The target was a DUF211 domain-containing protein.

Target sequence: MAKVRRLVLDVLKPHQPTILDLAVKLGDLEGVDGTDLVLNEIDNKVENIKITLEGPEINFDEVAAVIQESGGSIHSIDKVSTGSSLVEEANTPQDISARWMR

Starting nanobody (VHH), numbered sequentially along the chain: QVQLVESGGGLVQPGGSLRLSCAASGSVSGIFLMGWYRQAPGEQRESVASMTRSGYTVYADSVKGRFTISRDNAKNTVALQMNSLKPEDTAVYYCHANELTSKFAYQYWGQGTQVTVSS

Computed backbone of the complex, before any changes:
């Protein structure tokens, strides 16, 4: 059965708490191996953040609950990657050859 | 559209208990998260507790161990059992739901119910 392996979200949050706090909470979720939070825009009251999560089985509903507990709101799901195997691009023969070519 | 109807607020003494209830109606199939927020006068609205369709819960640190959220997915209702209430819990409590339609997430709010904890 296919599982969500990467999830990219467009999120609005207040300036506090910091993106560091949110990143730790998201990274602690079961099924999440890592998270990356990028601040795209800031205005007087809110921050626009792009959140990328990667892992063997990401649960969108749980991610959303944590984001909302931190005061954020999900605007949209920008990308979803699924699969029963690794989603991230593995080294190809060309990539491995280039790294070892000397 | 989703409509949320709340009940159960009131006046209670410190240490007392209240149970809030909220029913969702309308186009409820896309609801993936339900919960409760609160807002005291002059404060920003804050999340209190949320529950996913599968039963995963998130609580604000200030209410952990005292409040319990429960959900009846068949009836699209959510309840908040509030025990060991403190004056700091005084606020308007709002039922909240998140719906996903296509790629966009939407929020819906109840009318609010007043909870007052005072001796």
């Amino acid at each position: 059965m296919a599982k969500v392996r990467r999830l990219v979200l467009d999120v609005l949050k207040p300036h506090q708490p910091t993106i560091l706090d949110l990143a730790v909470k998201l990274g602690d979720l079961e099924g999440v191996d890592g998270t990356d939070l990028v601040l795209n825009e800031i205005d007087n009251k809110v921050e626009n953040i792009k959140i990328t999560l990667e892992g063997p089985e990401i649960n969108f509903d749980e991610v959303a609950a944590v984001i909302q507990e931190s005061g954020g709101s999900i605007h949209s799901i920008d990308k979803v990657s699924t699969g029963s195997s690794l989603v991230e691009e593995a080294n190809t023969p060309q990539d491995i050859s280039a790294r070892w070519m000397r | 559209q989703v409509q949320l109807v709340e009940s159960g607020g009131g006046l209670v003494q410190p240490g007392g208990s209240l149970r809030l209830s909220c029913a969702a109606s309308g186009s409820v199939s896309g609801i993936f998260l339900m919960g409760w927020y609160r807002q005291a006068p002059g404060e920003q609205r804050e999340s209190v507790a949320s529950m996913t369709r599968s039963g995963y819960t998130v609580y604000a640190d200030s209410v952990k161990g005292r409040f319990t959220i429960s959900r009846d997915n068949a009836k699209n209702t959510v309840a908040l059992q509030m025990n060991s209430l403190k004056p700091e819990d005084t606020a308007v409590y709002y039922c909240h739901a998140n719906e996903l339609t296509s790629k966009f997430a939407y929020q819906y709010w109840g009318q609010g119910t007043q909870v007052t904890v005072s001796s």

All structures and binding effects described here were computed, and none was measured.

Step 1 substituted F to W at position 32, in the binder's CDR1, where the ring lay against F60, D61 and A64 of a target helix. The variant was predicted to bind far more weakly than the starting design and was dropped. It could not be placed reliably on the target, perhaps because the larger indole did not fit the space the phenyl ring had filled.

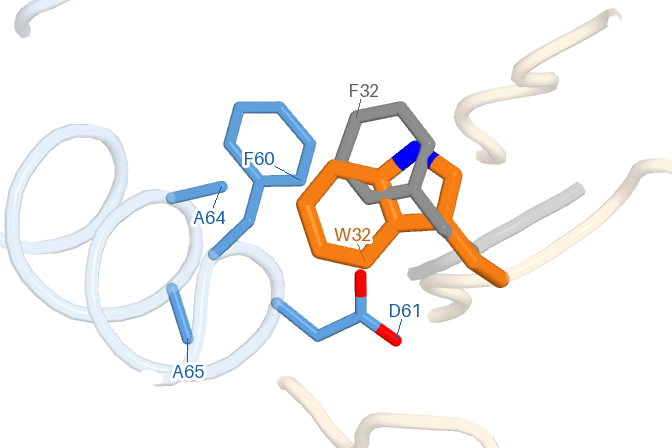
F to W at position 32, overlaid on the earlier pose near F60, D61, A64 and A65, with the old side chain gray, the new one orange and target residues blue. Throughout, dashed lines are the polar contacts of just the one model drawn; the text counts only contacts that most of the models share.

Step 2 changed R to E at position 53, in CDR2, where the arginine formed a salt bridge with target D61. Interaction was strongly disfavoured in the prediction, and R53 stayed. No dependable binding pose emerged. Reversing the charge probably turned an attraction to D61 into repulsion.

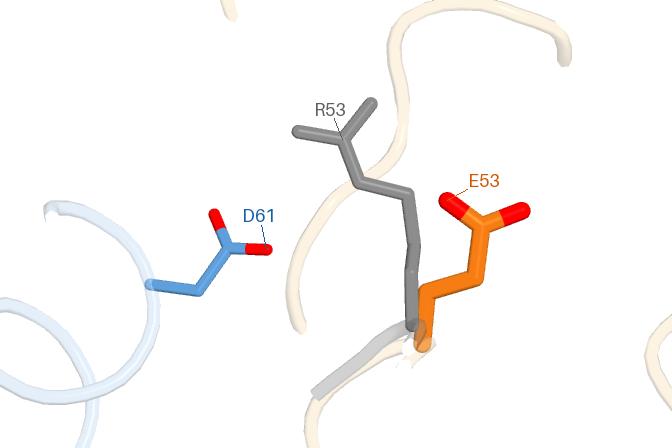
R to E at position 53, with target D61.

Step 3 put Y to E at position 56, a CDR2 residue resting on E62 and A65 of the target helix. On a quick computed pass, this seemed to hurt binding badly, so it was discarded. The variant's placement was uncertain. Glutamate likely cost the site its nonpolar cover while bringing a negative charge close to E62.

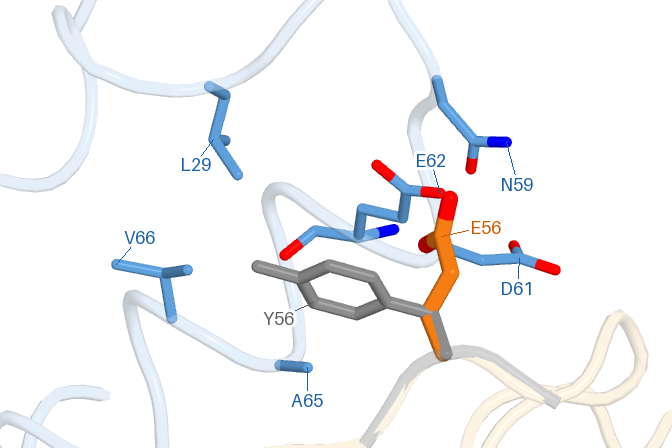
Y to E at position 56, overlaid on the earlier pose near target L29, D61, E62, A65 and V66.

Step 4 tried Y to W at position 56, again replacing the ring that touched target E62 and A65. The variant was expected to bind more strongly than the starting design and became the best design so far. W56 kept those contacts and also reached V66 in the helix and L29 in a loop. A more hydrophobic ring, free of tyrosine's hydroxyl, probably suited this largely nonpolar patch.

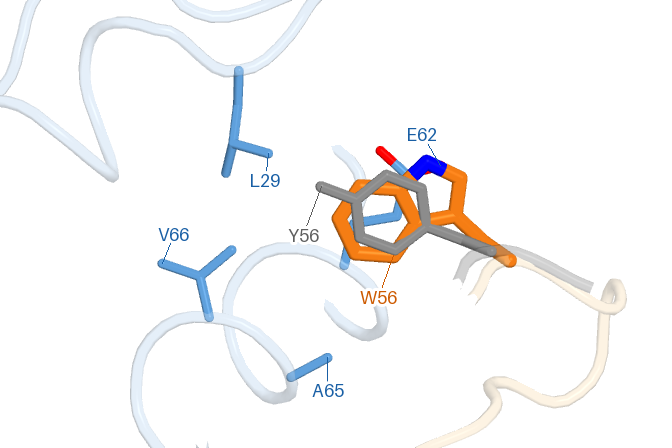
Y to W at position 56, with target L29, E62, A65 and V66.

Step 5 substituted A to V at position 105, in CDR3. The alanine touched I74 on a target strand and made a backbone-to-backbone hydrogen bond with H75. Modelled interaction was strongly favoured, and V105 joined W56 in the best design so far. The partners were unchanged, so they alone did not explain the gain. Valine may have filled the space beside I74 more snugly, and its β-branched side chain tends to favour the extended backbone used in strand pairing.

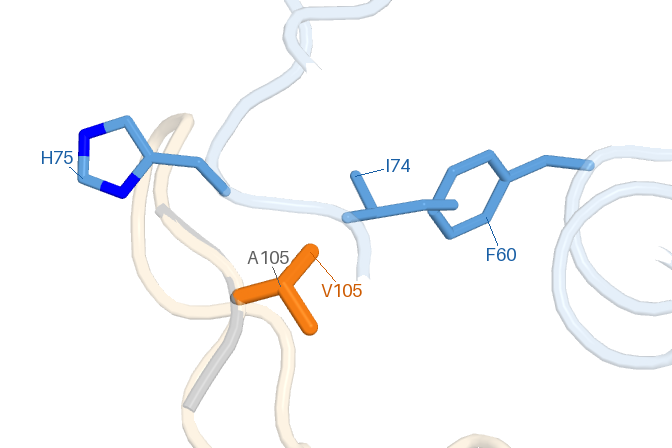
A to V at position 105, with target F60, I74 and H75.

Step 6 changed F to Y at position 104, the neighbouring CDR3 residue, which lay over target H75 and S76. The substitution looked about neutral for predicted binding, and F104 was retained. Tyrosine touched the same residues, and its hydroxyl apparently found nothing useful to add.

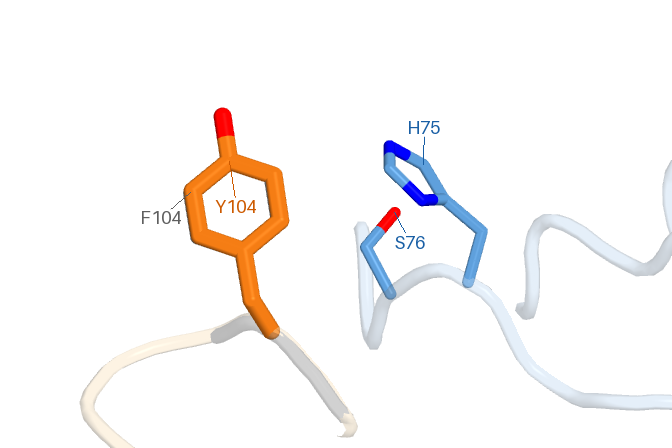
F to Y at position 104, with target H75 and S76.

Step 7 took F to N at position 32, replacing the ring set against target F60, D61 and A64. Predicted binding was much weaker than for the best design so far, and the variant was set aside. It had no reliable pose. A small polar amide presumably could not replace the ring's contact with F60 and A64. Together with the tryptophan result, this suggested that both size and hydrophobicity mattered here.

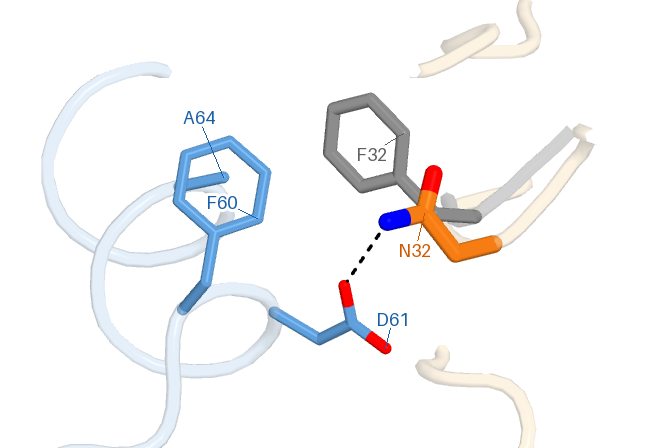
F to N at position 32, with target F60, D61 and A64.

Step 8 substituted N to D at position 98, where the CDR3 asparagine hydrogen-bonded to Q68 of the target helix. Computed interaction was heavily disfavoured, so N98 remained. The aspartate lost the bond and only grazed Q68. Although similar in shape, it lacks the amide's hydrogen-bond donor and adds a charge near an acidic helix, and either difference could have been responsible.

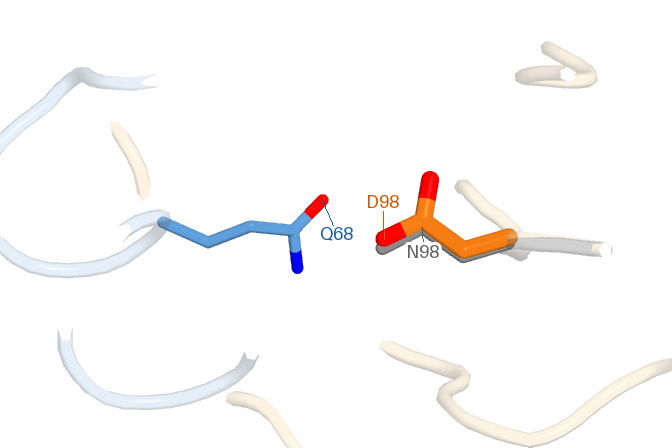
N to D at position 98, with target Q68.

Step 9 changed T to L at position 52, a CDR2 residue that sat against target D61. In the model this seemed very damaging to binding, and it was not kept. Leucine touched both D61 and E62, but binder R53 lost its salt bridge to D61 and binder L33 lost contact with A64. The bulkier side chain probably pushed its surroundings out of position, costing more than its new contact was worth.

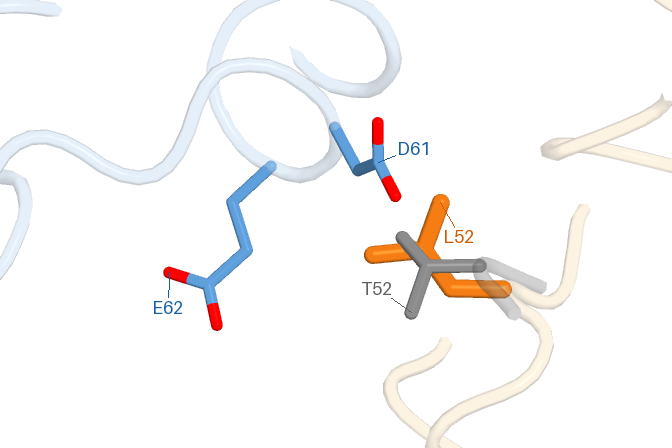
T to L at position 52, with target D61 and E62.

Step 10 tried L to S at position 33, in CDR1, where the leucine now covered target A64 and A65. The variant was expected to bind far less well than the best design so far, which kept L33. Serine left both alanines and made only faint contact with Q68. It was likely too short and polar to cover the flat, nonpolar stretch that alanines present on a helix.

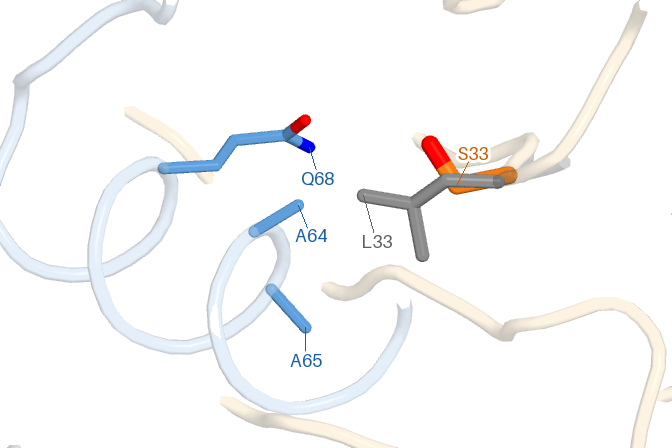
L to S at position 33, with target A64, A65 and Q68.

Step 11 substituted T to A at position 52, replacing the threonine beside target D61. Interaction was disfavoured in the prediction, though less severely than with leucine, and T52 stayed. Alanine scarcely reached D61. The site seemed to need a side chain large enough to meet the helix but small enough to leave its neighbours undisturbed.

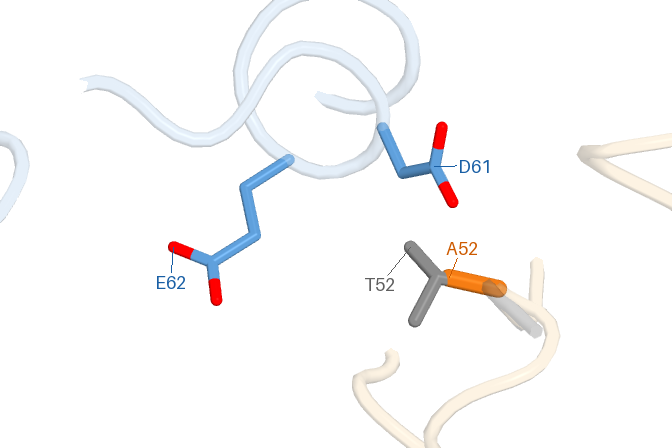
T to A at position 52, with target D61 and E62.

Step 12 changed W to N at position 56, where the indole spanned target L29, E62, A65 and V66. A quick computed pass suggested that this hurt binding, and W56 was retained. Asparagine touched and hydrogen-bonded to E62, and binder T52 also gained contact with E62. These additions apparently did not make up for uncovering L29, A65 and V66.

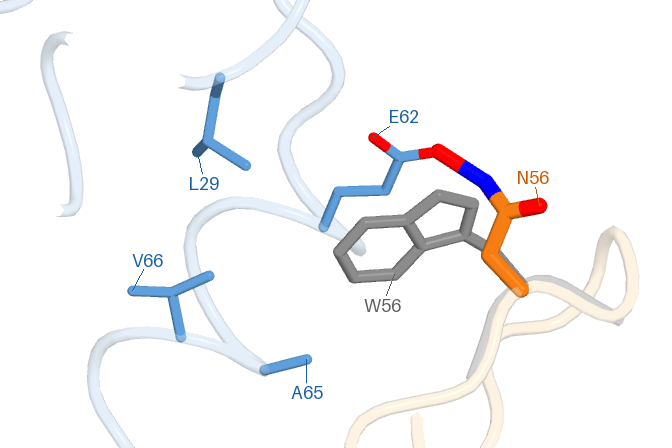
W to N at position 56, with target L29, E62, A65 and V66.

Step 13 put Y to L at position 59, a CDR2 residue that only brushed target E69. Binding was predicted to be on par with the best design so far, which was left as it was. Leucine made no consistent contact with the target. The position probably lay too far toward the edge of the interface to matter much.

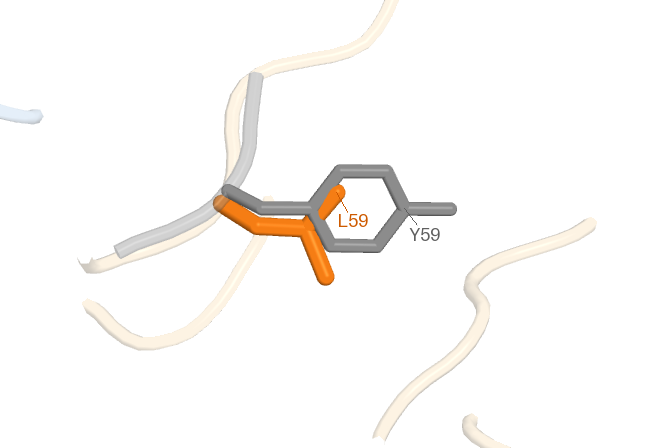
Y to L at position 59, with no target residue near enough to be drawn.

Step 14 substituted W to F at position 56, the ring in contact with target L29, E62, A65 and V66. Modelled interaction was essentially unaffected, and W56 stayed. Phenylalanine reached the same residues, which suggested that a hydrophobic aromatic face mattered more than tryptophan's extra size or its ring nitrogen.

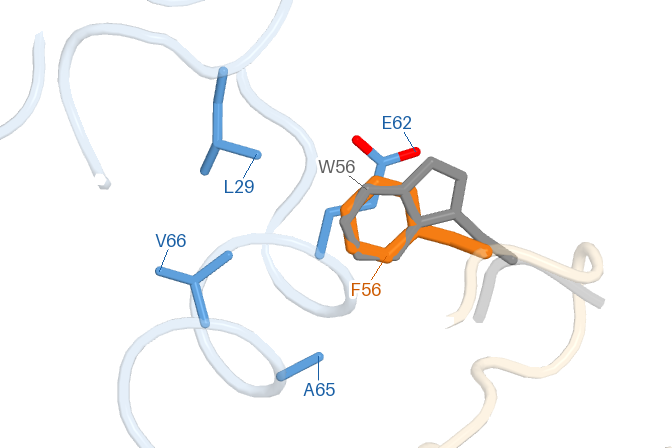
W to F at position 56, with target L29, E62, A65 and V66.

Step 15 changed V to W at position 105, where valine touched target I74 and its backbone bonded to H75. This appeared to hurt predicted binding severely, and V105 was kept. No trustworthy pose was found. A space that welcomed valine over alanine was probably too tight for an indole, which may have kept CDR3 from lying along the strand.

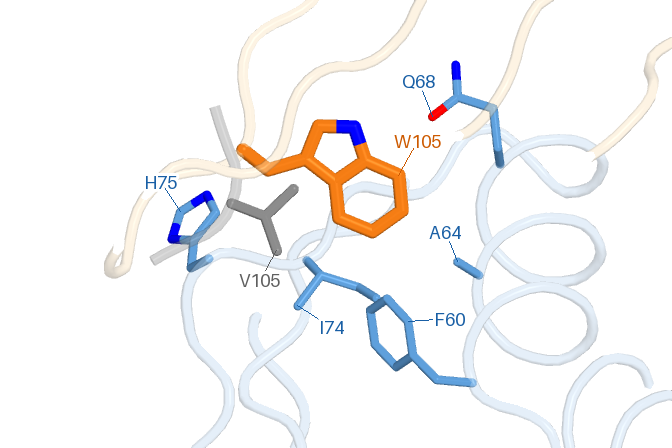
V to W at position 105, with target F60, A64, Q68, I74 and H75.

Step 16 tried V to I at position 58, a CDR2 residue touching target A65 and E69. The variant was expected to bind about as well as the best design so far and was not carried forward. Isoleucine kept those contacts and added V66, so there seemed to be room for an extra methyl group but little benefit from it.

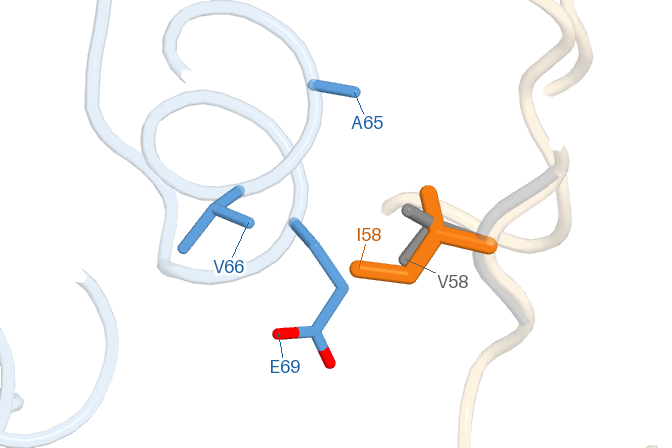
V to I at position 58, with target A65, V66 and E69.

The best design overall carried Y to W at position 56 and A to V at position 105. It was predicted to bind far better than the starting nanobody, with moderate confidence in the modelled interface.

Final sequence: QVQLVESGGGLVQPGGSLRLSCAASGSVSGIFLMGWYRQAPGEQRESVASMTRSGWTVYADSVKGRFTISRDNAKNTVALQMNSLKPEDTAVYYCHANELTSKFVYQYWGQGTQVTVSS

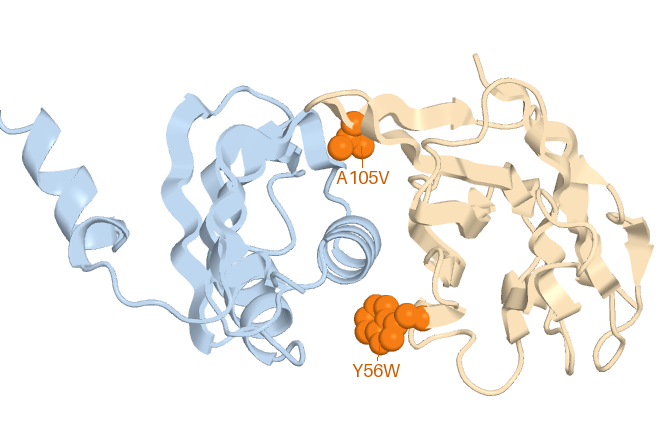
The whole final complex, with the target pale blue, the binder pale orange and the side chains that differ from the start as orange spheres.

The predictions favoured a binder that covered the target helix from F60 to E69 while pairing CDR3 with the strand from I74 to I77. On the helix, they favoured phenylalanine at binder position 32 against F60 and A64, leucine at 33 over A64 and A65, and tryptophan or phenylalanine at 56 reaching L29 and V66. The preferred polar partners were R53 for target D61 and N98 for target Q68, with a compact threonine at 52.

Along the strand, the backbones of binder K103 and V105 bonded to target I77 and H75, and a modest branched hydrophobic side chain at 105 did best beside I74. Binder L100 also touched I77, but neither it nor K103 was varied. There was latitude for F or Y at 104, V or I at 58, and Y or L at 59.

The predictions argued against acidic residues at 53, 56 and 98, facing an already acidic helix, and against small polar residues at 32, 33 and 56. They also disfavoured excess bulk at 32, 52 and 105, and trimming position 52 to alanine.